# Designing a minibinder against RNA 2',3'-cyclic phosphodiesterase

Target, from Pseudomonadota: MPRLFIALPVPEEVAAELTALQSGVPDARWTAPENFHVTLCFAGEVDGGTMRDLEEELSDAAGPKFTVTLAGVEQFSSGKQPRALAALVQKSDALDRLQQKVSTIARHCGIEVERRKFRPHVTLARFRAGAETGHHIAQFMSSHAQFRAGPWVAEHFSLYSSRSGRNGSIYTEETAYHLTY

Starting binder: MRFLMTADELRDLLSVDPEFYFELEAALREQGQSFAAFKRHLASAPDDEEFPQDPQDIAADYARSQ

Predicted starting complex, target first:
Amino acid sequence: MPRLFIALPVPEEVAAELTALQSGVPDARWTAPENFHVTLCFAGEVDGGTMRDLEEELSDAAGPKFTVTLAGVEQFSSGKQPRALAALVQKSDALDRLQQKVSTIARHCGIEVERRKFRPHVTLARFRAGAETGHHIAQFMSSHAQFRAGPWVAEHFSLYSSRSGRNGSIYTEETAYHLTY
Amino acid sequence: MRFLMTADELRDLLSVDPEFYFELEAALREQGQSFAAFKRHLASAPDDEEFPQDPQDIAADYARSQ
Repeated sequence: MPRLFIALPVPEEVAAELTALQSGVPDARWTAPENFHVTLCFAGEVDGGTMRDLEEELSDAAGPKFTVTLAGVEQFSSGKQPRALAALVQKSDALDRLQQKVSTIARHCGIEVERRKFRPHVTLARFRAGAETGHHIAQFMSSHAQFRAGPWVAEHFSLYSSRSGRNGSIYTEETAYHLTY
Repeated sequence: MRFLMTADELRDLLSVDPEFYFELEAALREQGQSFAAFKRHLASAPDDEEFPQDPQDIAADYARSQ
């Protein structure tokens, strides 16, 4: 059964800027550049009927193009344990509206979607449980506090499938949904 | 030593990390459990309820509680 999520792609130029940040933290599992994205919604493992419904209905989320800007970095943690480093997406009403439409469509397809505040970001790194790299993470955060990339125009969002590879996840773009004027 | 996190932290992690998301989904499936059911359970859990940090341990604990 396919494993699905919906996301905005990151342009090659921005992926290069993100790749330039990915050093100086031991034990980081750095996101491969081809895997950079802004997640709108996780759908998870679905049957073929649900995938077809989602793929067809996602066109209803399409709306106007908008700009995306990355500004700053953030650490996600569980207690004192680091989990991830991410570049943050600057606030955008258009992005928030797109995310809400995508989530509503996924729920209509029978997908359980968490009702949490949308926190758009691009993951740069993950950490195993018990990683002891807090001081290097603090240095990373200080060094990149003023990081910015973009703006770029979001011209589509896509339905992706995910499978496990030897060196991390492999994402396949199944369908692209072009944003209009 | 088993590292723990709160339900609120687990919800955050699931919203930001697709590899963790899919690892937990696979671990629950290996235990014969529905990820949709687990997500509903997590959504209703008190924010300070404790969960293991490892997806395999989360799935095993959940399966045991069912």

All structures and effects on binding described here are computer predictions, not laboratory measurements.

## F3M

Q: The template, or best design so far, is the starting binder, which has no reliable docked position. What does replacing its loop residue F3 with methionine do?

A: The score is essentially unchanged, and the template stays. M3 only grazes target Q81, apparently too little to anchor the binder.

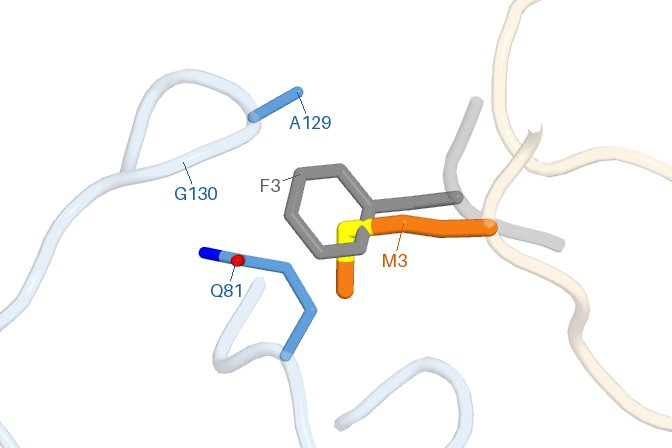
F3M near target Q81, A129 and G130, with the old side chain gray, the new one orange and target residues blue. In every panel, a dashed line is a polar contact in that particular model; the text counts only contacts that most of the models share.

## E9Q, D17N, E25Y

Q: Binder E9, D17 and E25 have no established contacts. How does a candidate without these negative charges fare?

A: It is inferior by the score and is dropped. Its placement remains uncertain, so contacts cannot explain why.

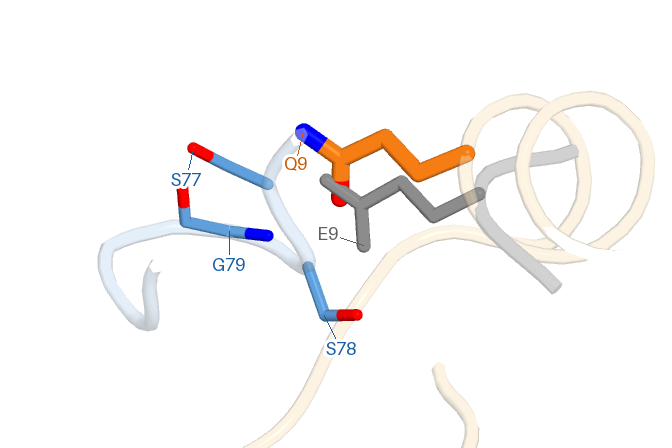
E9Q with target S77, S78 and G79.

## V16H, F22T, R40D

Q: These substitutions alter one residue in each binder helix, none with known partners. What follows?

A: The score marks this candidate as inferior. It does not dock convincingly either, and no single substitution can be blamed.

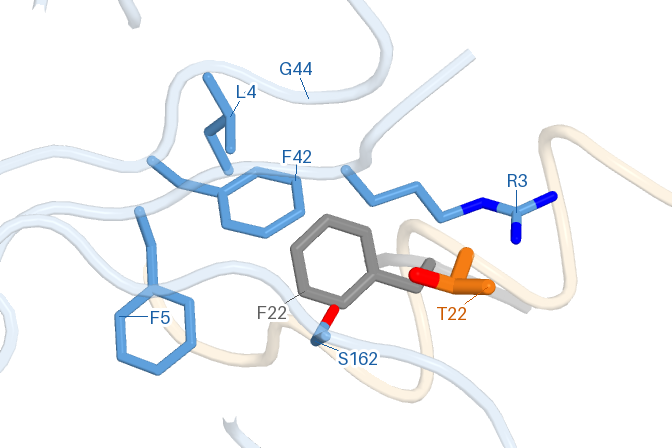
F22T with target R3, F5, F42 and G44.

## K39M

Q: Binder K39, in helix 3, has no defined contact. Does an uncharged methionine matter here?

A: The score is about level, so lysine stays. The binder still lacks a dependable position.

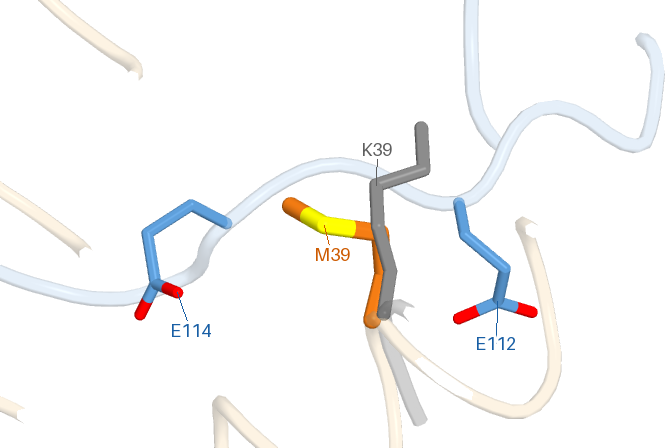
K39M with target E112 and E114.

## M5F, P18I, F22L

Q: What happens when binder M5, P18 and F22, all without settled contacts, become other nonpolar residues?

A: The candidate roughly ties with the template and is not kept. Binder F5 meets target S78, I18 meets target F5 and F42, and L22 meets target R3, yet these contacts bring no clear gain.

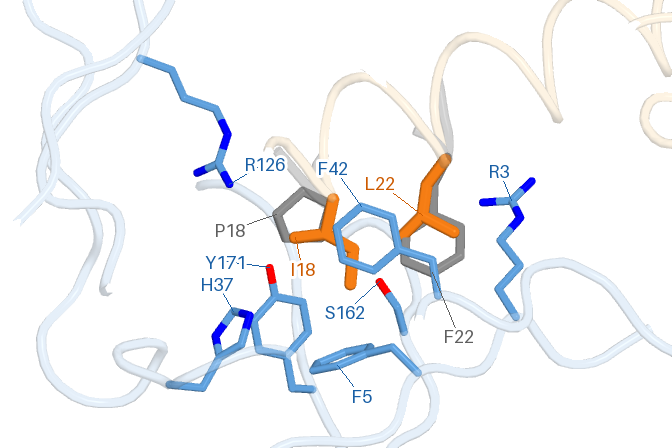
F22L and P18I with target R3, F5, H37 and F42.

## L13Q

Q: Binder L13, in helix 1, has no established partner. What does polar glutamine do there?

A: By the score, little changes, and leucine stays. No trustworthy binding mode emerges.

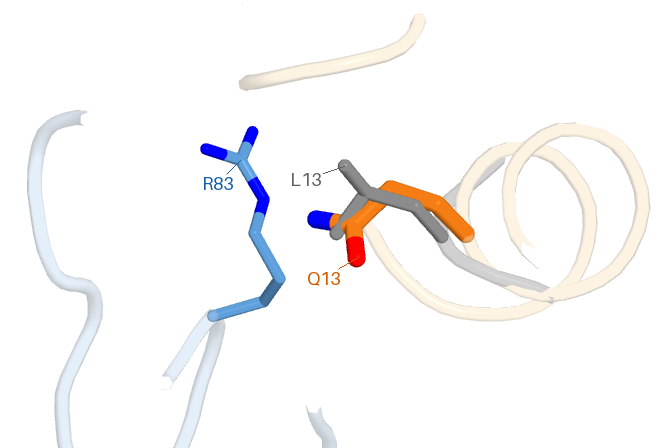
L13Q with target R83.

## R11S, L13F, E25L

Q: Binder R11 and L13 in helix 1 and E25 in helix 2 have no defined contacts. How do serine, phenylalanine and leucine compare?

A: This candidate is superior by the score and becomes the template. The binder now docks, with S11 against target R116, F13 against target R83 and A84, and L25 against target R3, G44 and E45.

Removing charges that match nearby target R116 and E45 may relieve repulsion, while the new ring adds packing surface. The credit belongs to the three together.

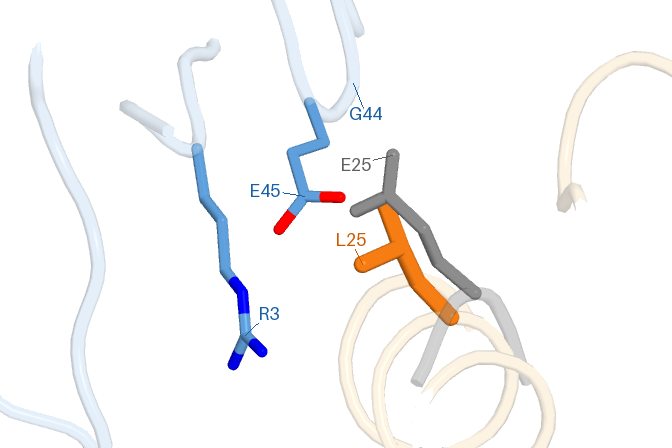
E25L with target R3, G44 and E45.

## E19F, Y21K, E23R

Q: In helix 2, binder E19 and E23 form salt bridges with target R126, while Y21 rests on target F42 and G44. What comes of replacing all three?

A: The result is far inferior by the score. Reliable docking disappears, plausibly because R126 loses both acidic partners and faces another arginine, though losing the tyrosine may also contribute.

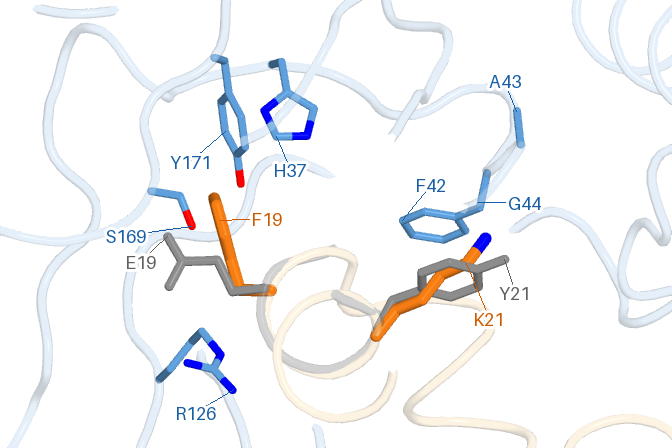
E19F and Y21K, laid onto the template's pose, with target F42, G44 and R126.

## Y21F

Q: Binder Y21 lies against target F42 and G44. What if it loses just its hydroxyl?

A: Phenylalanine is inferior by the score, and tyrosine stays. The placement becomes uncertain, suggesting that the hydroxyl matters, although the contacts do not show how.

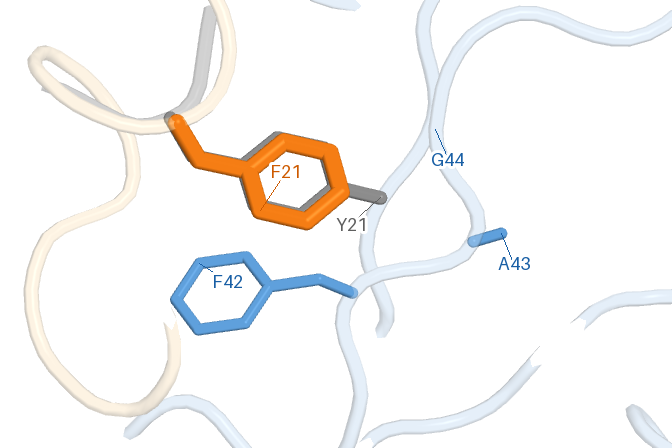
Y21F with target F42, A43 and G44.

## M5R

Q: Binder M5, in a strand, touches target S78. How does arginine fare there?

A: The score rates it far inferior. The binder no longer docks reliably, perhaps because a positive charge is unwelcome near target R83.

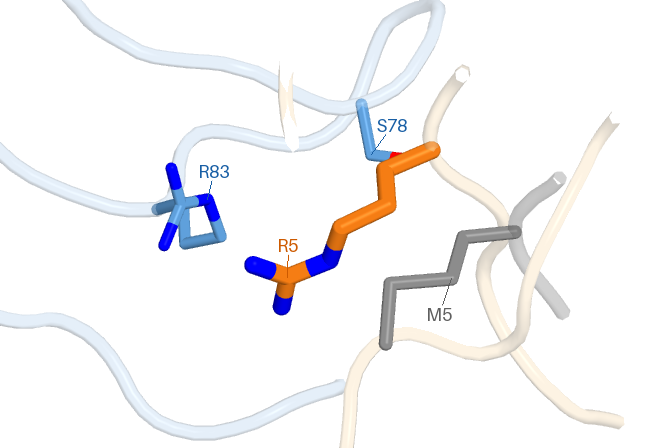
M5R with target S78 and R83.

## F3H

Q: Binder F3 now contacts target Q81, A129 and G130. What does a smaller, more polar ring do?

A: Histidine is inferior by the score and is set aside. It keeps Q81 and G130 but misses A129, so it probably covers this patch less well. Elsewhere, binder Q53 gains contact with target R83, while binder R29 loses its packing against target E45.

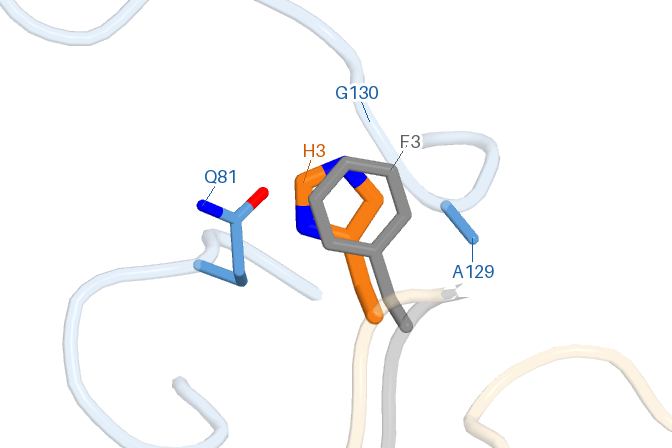
F3H with target Q81, A129 and G130.

## P18Q

Q: Binder P18, at the start of helix 2, touches target F42. What is the effect of glutamine?

A: Far superior by the score, this candidate becomes the template. Q18 nestles against target F5 and F42 and hydrogen-bonds to target H37, T39 and Y171. Its amide can both donate and accept hydrogen bonds, likely satisfying polar groups that proline's ring cannot.

Nearby, binder S15 and E19 gain hydrogen bonds to target R119 and S169, respectively, while E19 gives up its salt bridge with target R126.

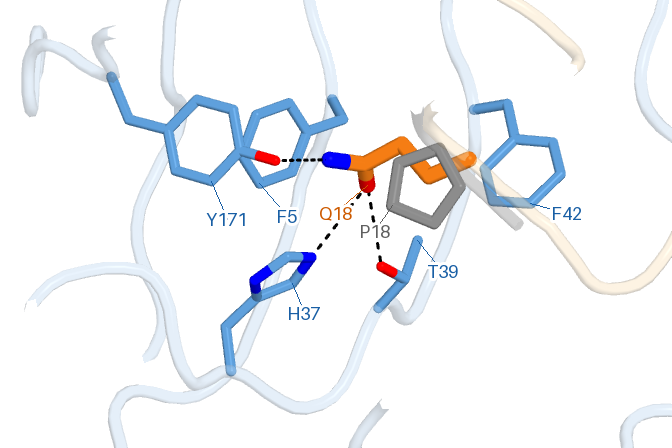
P18Q with target F5, H37, T39, F42 and Y171.

## F20Y

Q: Binder F20, in helix 2, only brushes target R83 and R126. What does adding a hydroxyl do?

A: It makes the candidate far inferior by the score. Y20 presses against R83, but binder D12 loses its salt bridge with target R116, and binder S15 its hydrogen bond to target R119. Accommodating the hydroxyl may disturb helix 1.

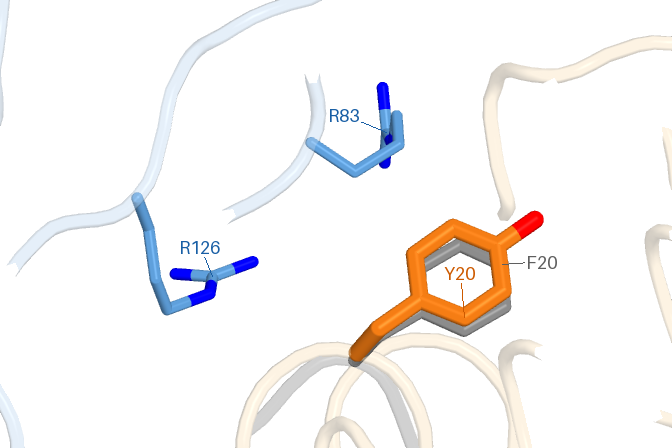
F20Y with target R83 and R126.

## E9R, V16K, Q18I

Q: Binder E9 touches target S78 and hydrogen-bonds to the target G79 backbone. Binder V16 touches target F76 and makes a backbone hydrogen bond to target H121, while Q18 bonds to target H37, T39 and Y171. How does this triple substitution fare?

A: By the score it is far inferior, and dependable docking is lost. Isoleucine cannot make glutamine's side-chain hydrogen bonds, and the added positive charges may repel the target's arginines. These causes cannot be separated.

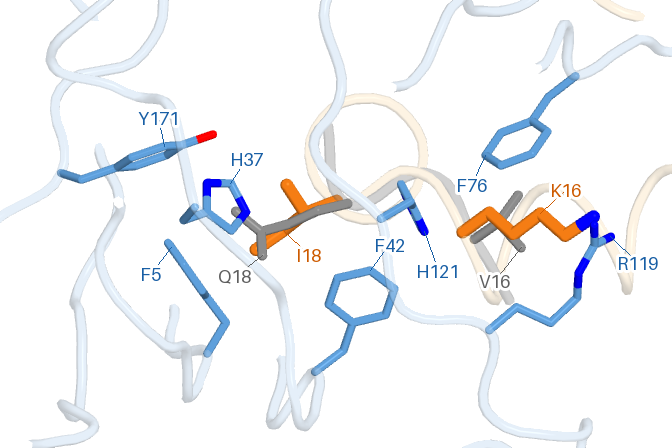
Q18I and V16K with target F5, H37, F76, R119 and H121.

## F13N, E19M, F20H

Q: Binder F13 lies against target F76 and R83. Binder E19 touches target R126 and hydrogen-bonds to target S169 and Y171, while F20 skims target R83 and R126. What happens when all three change?

A: The candidate scores as far inferior. It has no secure placement, possibly because it sheds both nonpolar surface and a hydrogen-bonding carboxylate.

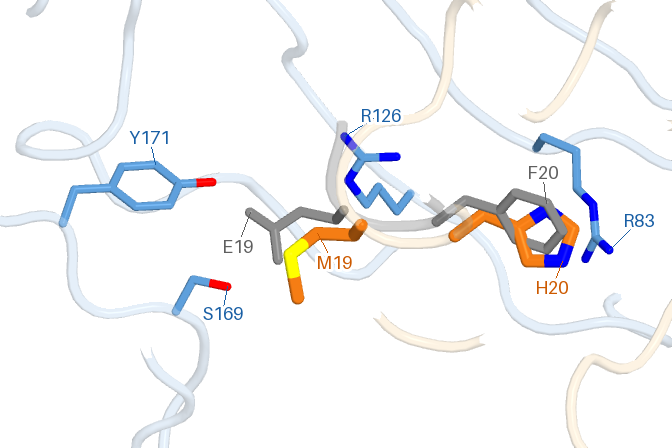
E19M and F20H with target R83, R126, S169 and Y171.

## L25Q

Q: Binder L25 sits against target G44 and E45. How does glutamine compare?

A: Glutamine is superior by the score and enters the template. It keeps both contacts and adds a hydrogen bond to the E45 backbone. A neutral amide seems to suit this strand, offering a polar partner without the original glutamate's charge. Elsewhere, binder D12 gains a backbone hydrogen bond to target R119, while binder E9 loses its bond to target G79.

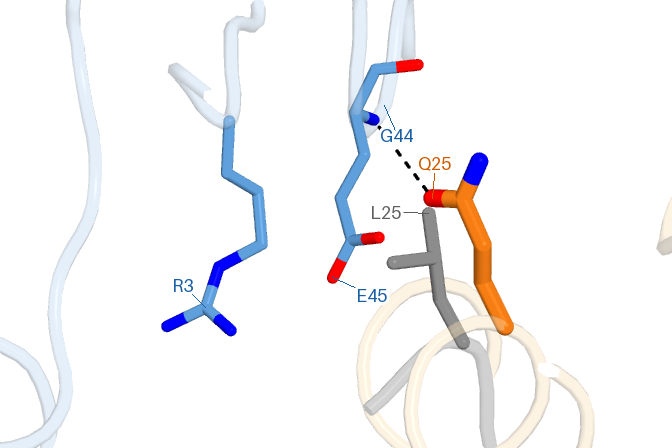
L25Q with target R3, G44 and E45.

## L14A

Q: Binder L14, in helix 1, makes only slight contact with target F42 and E114. What does shortening it do?

A: Alanine is far inferior by the score, so leucine stays. A14 sits against both residues, but the binder shifts: its F3 leaves target Q81 and G130, and its D8 trades a salt bridge with target R116 for one with R119. Leucine may act as a spacer or brace the binder's own helices.

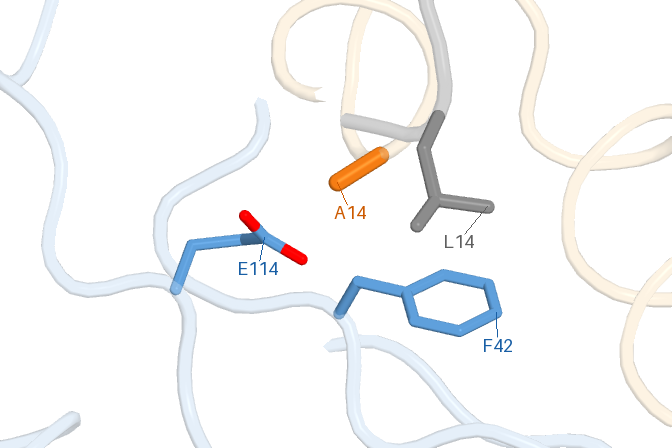
L14A with target F42 and E114, the old binder laid onto the new pose.

## What this target wants from a binder

The best design carries R11S, L13F, P18Q and E25Q. It is far superior to the start by the score, and its interface is predicted with confidence.

Final binder: MRFLMTADELSDFLSVDQEFYFELQAALREQGQSFAAFKRHLASAPDDEEFPQDPQDIAADYARSQ

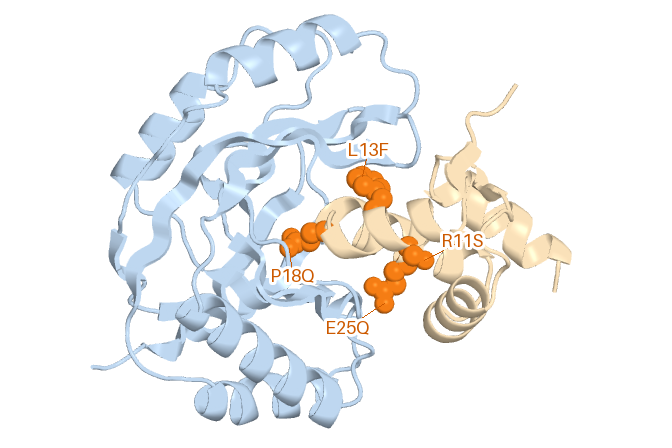
The final complex, with the target pale blue, the binder pale orange and side chains that differ from the start as orange spheres.

The predictions favor neutral amides at binder positions 18 and 25, the two gains traced to single substitutions. Q18 hydrogen-bonds to target H37 and T39 beside target F5 and F42, while Q25 bonds to the target E45 backbone.

They also favor complementary charges. Binder D8 and D12 pair with target R116, D12 also with R119, and binder D17 and E23 with target R126. Binder E19 hydrogen-bonds to target S169 and Y171, while binder R29 and K39 pair with target E45 and E114, respectively. None of these was tested alone in a docked template.

Aromatic side chains supply much of the modelled packing: binder F3 against target Q81 and G130, F13 against target S77, S78 and R83, Y21 against target F42, and F22 against target R3 and F5.

The predictions disfavor positive charge at binder position 5, histidine at 3, shrinking L14, adding a hydroxyl to F20 and removing one from Y21. Even residues that scarcely meet the target, such as binder L14 and F20, appear worth preserving.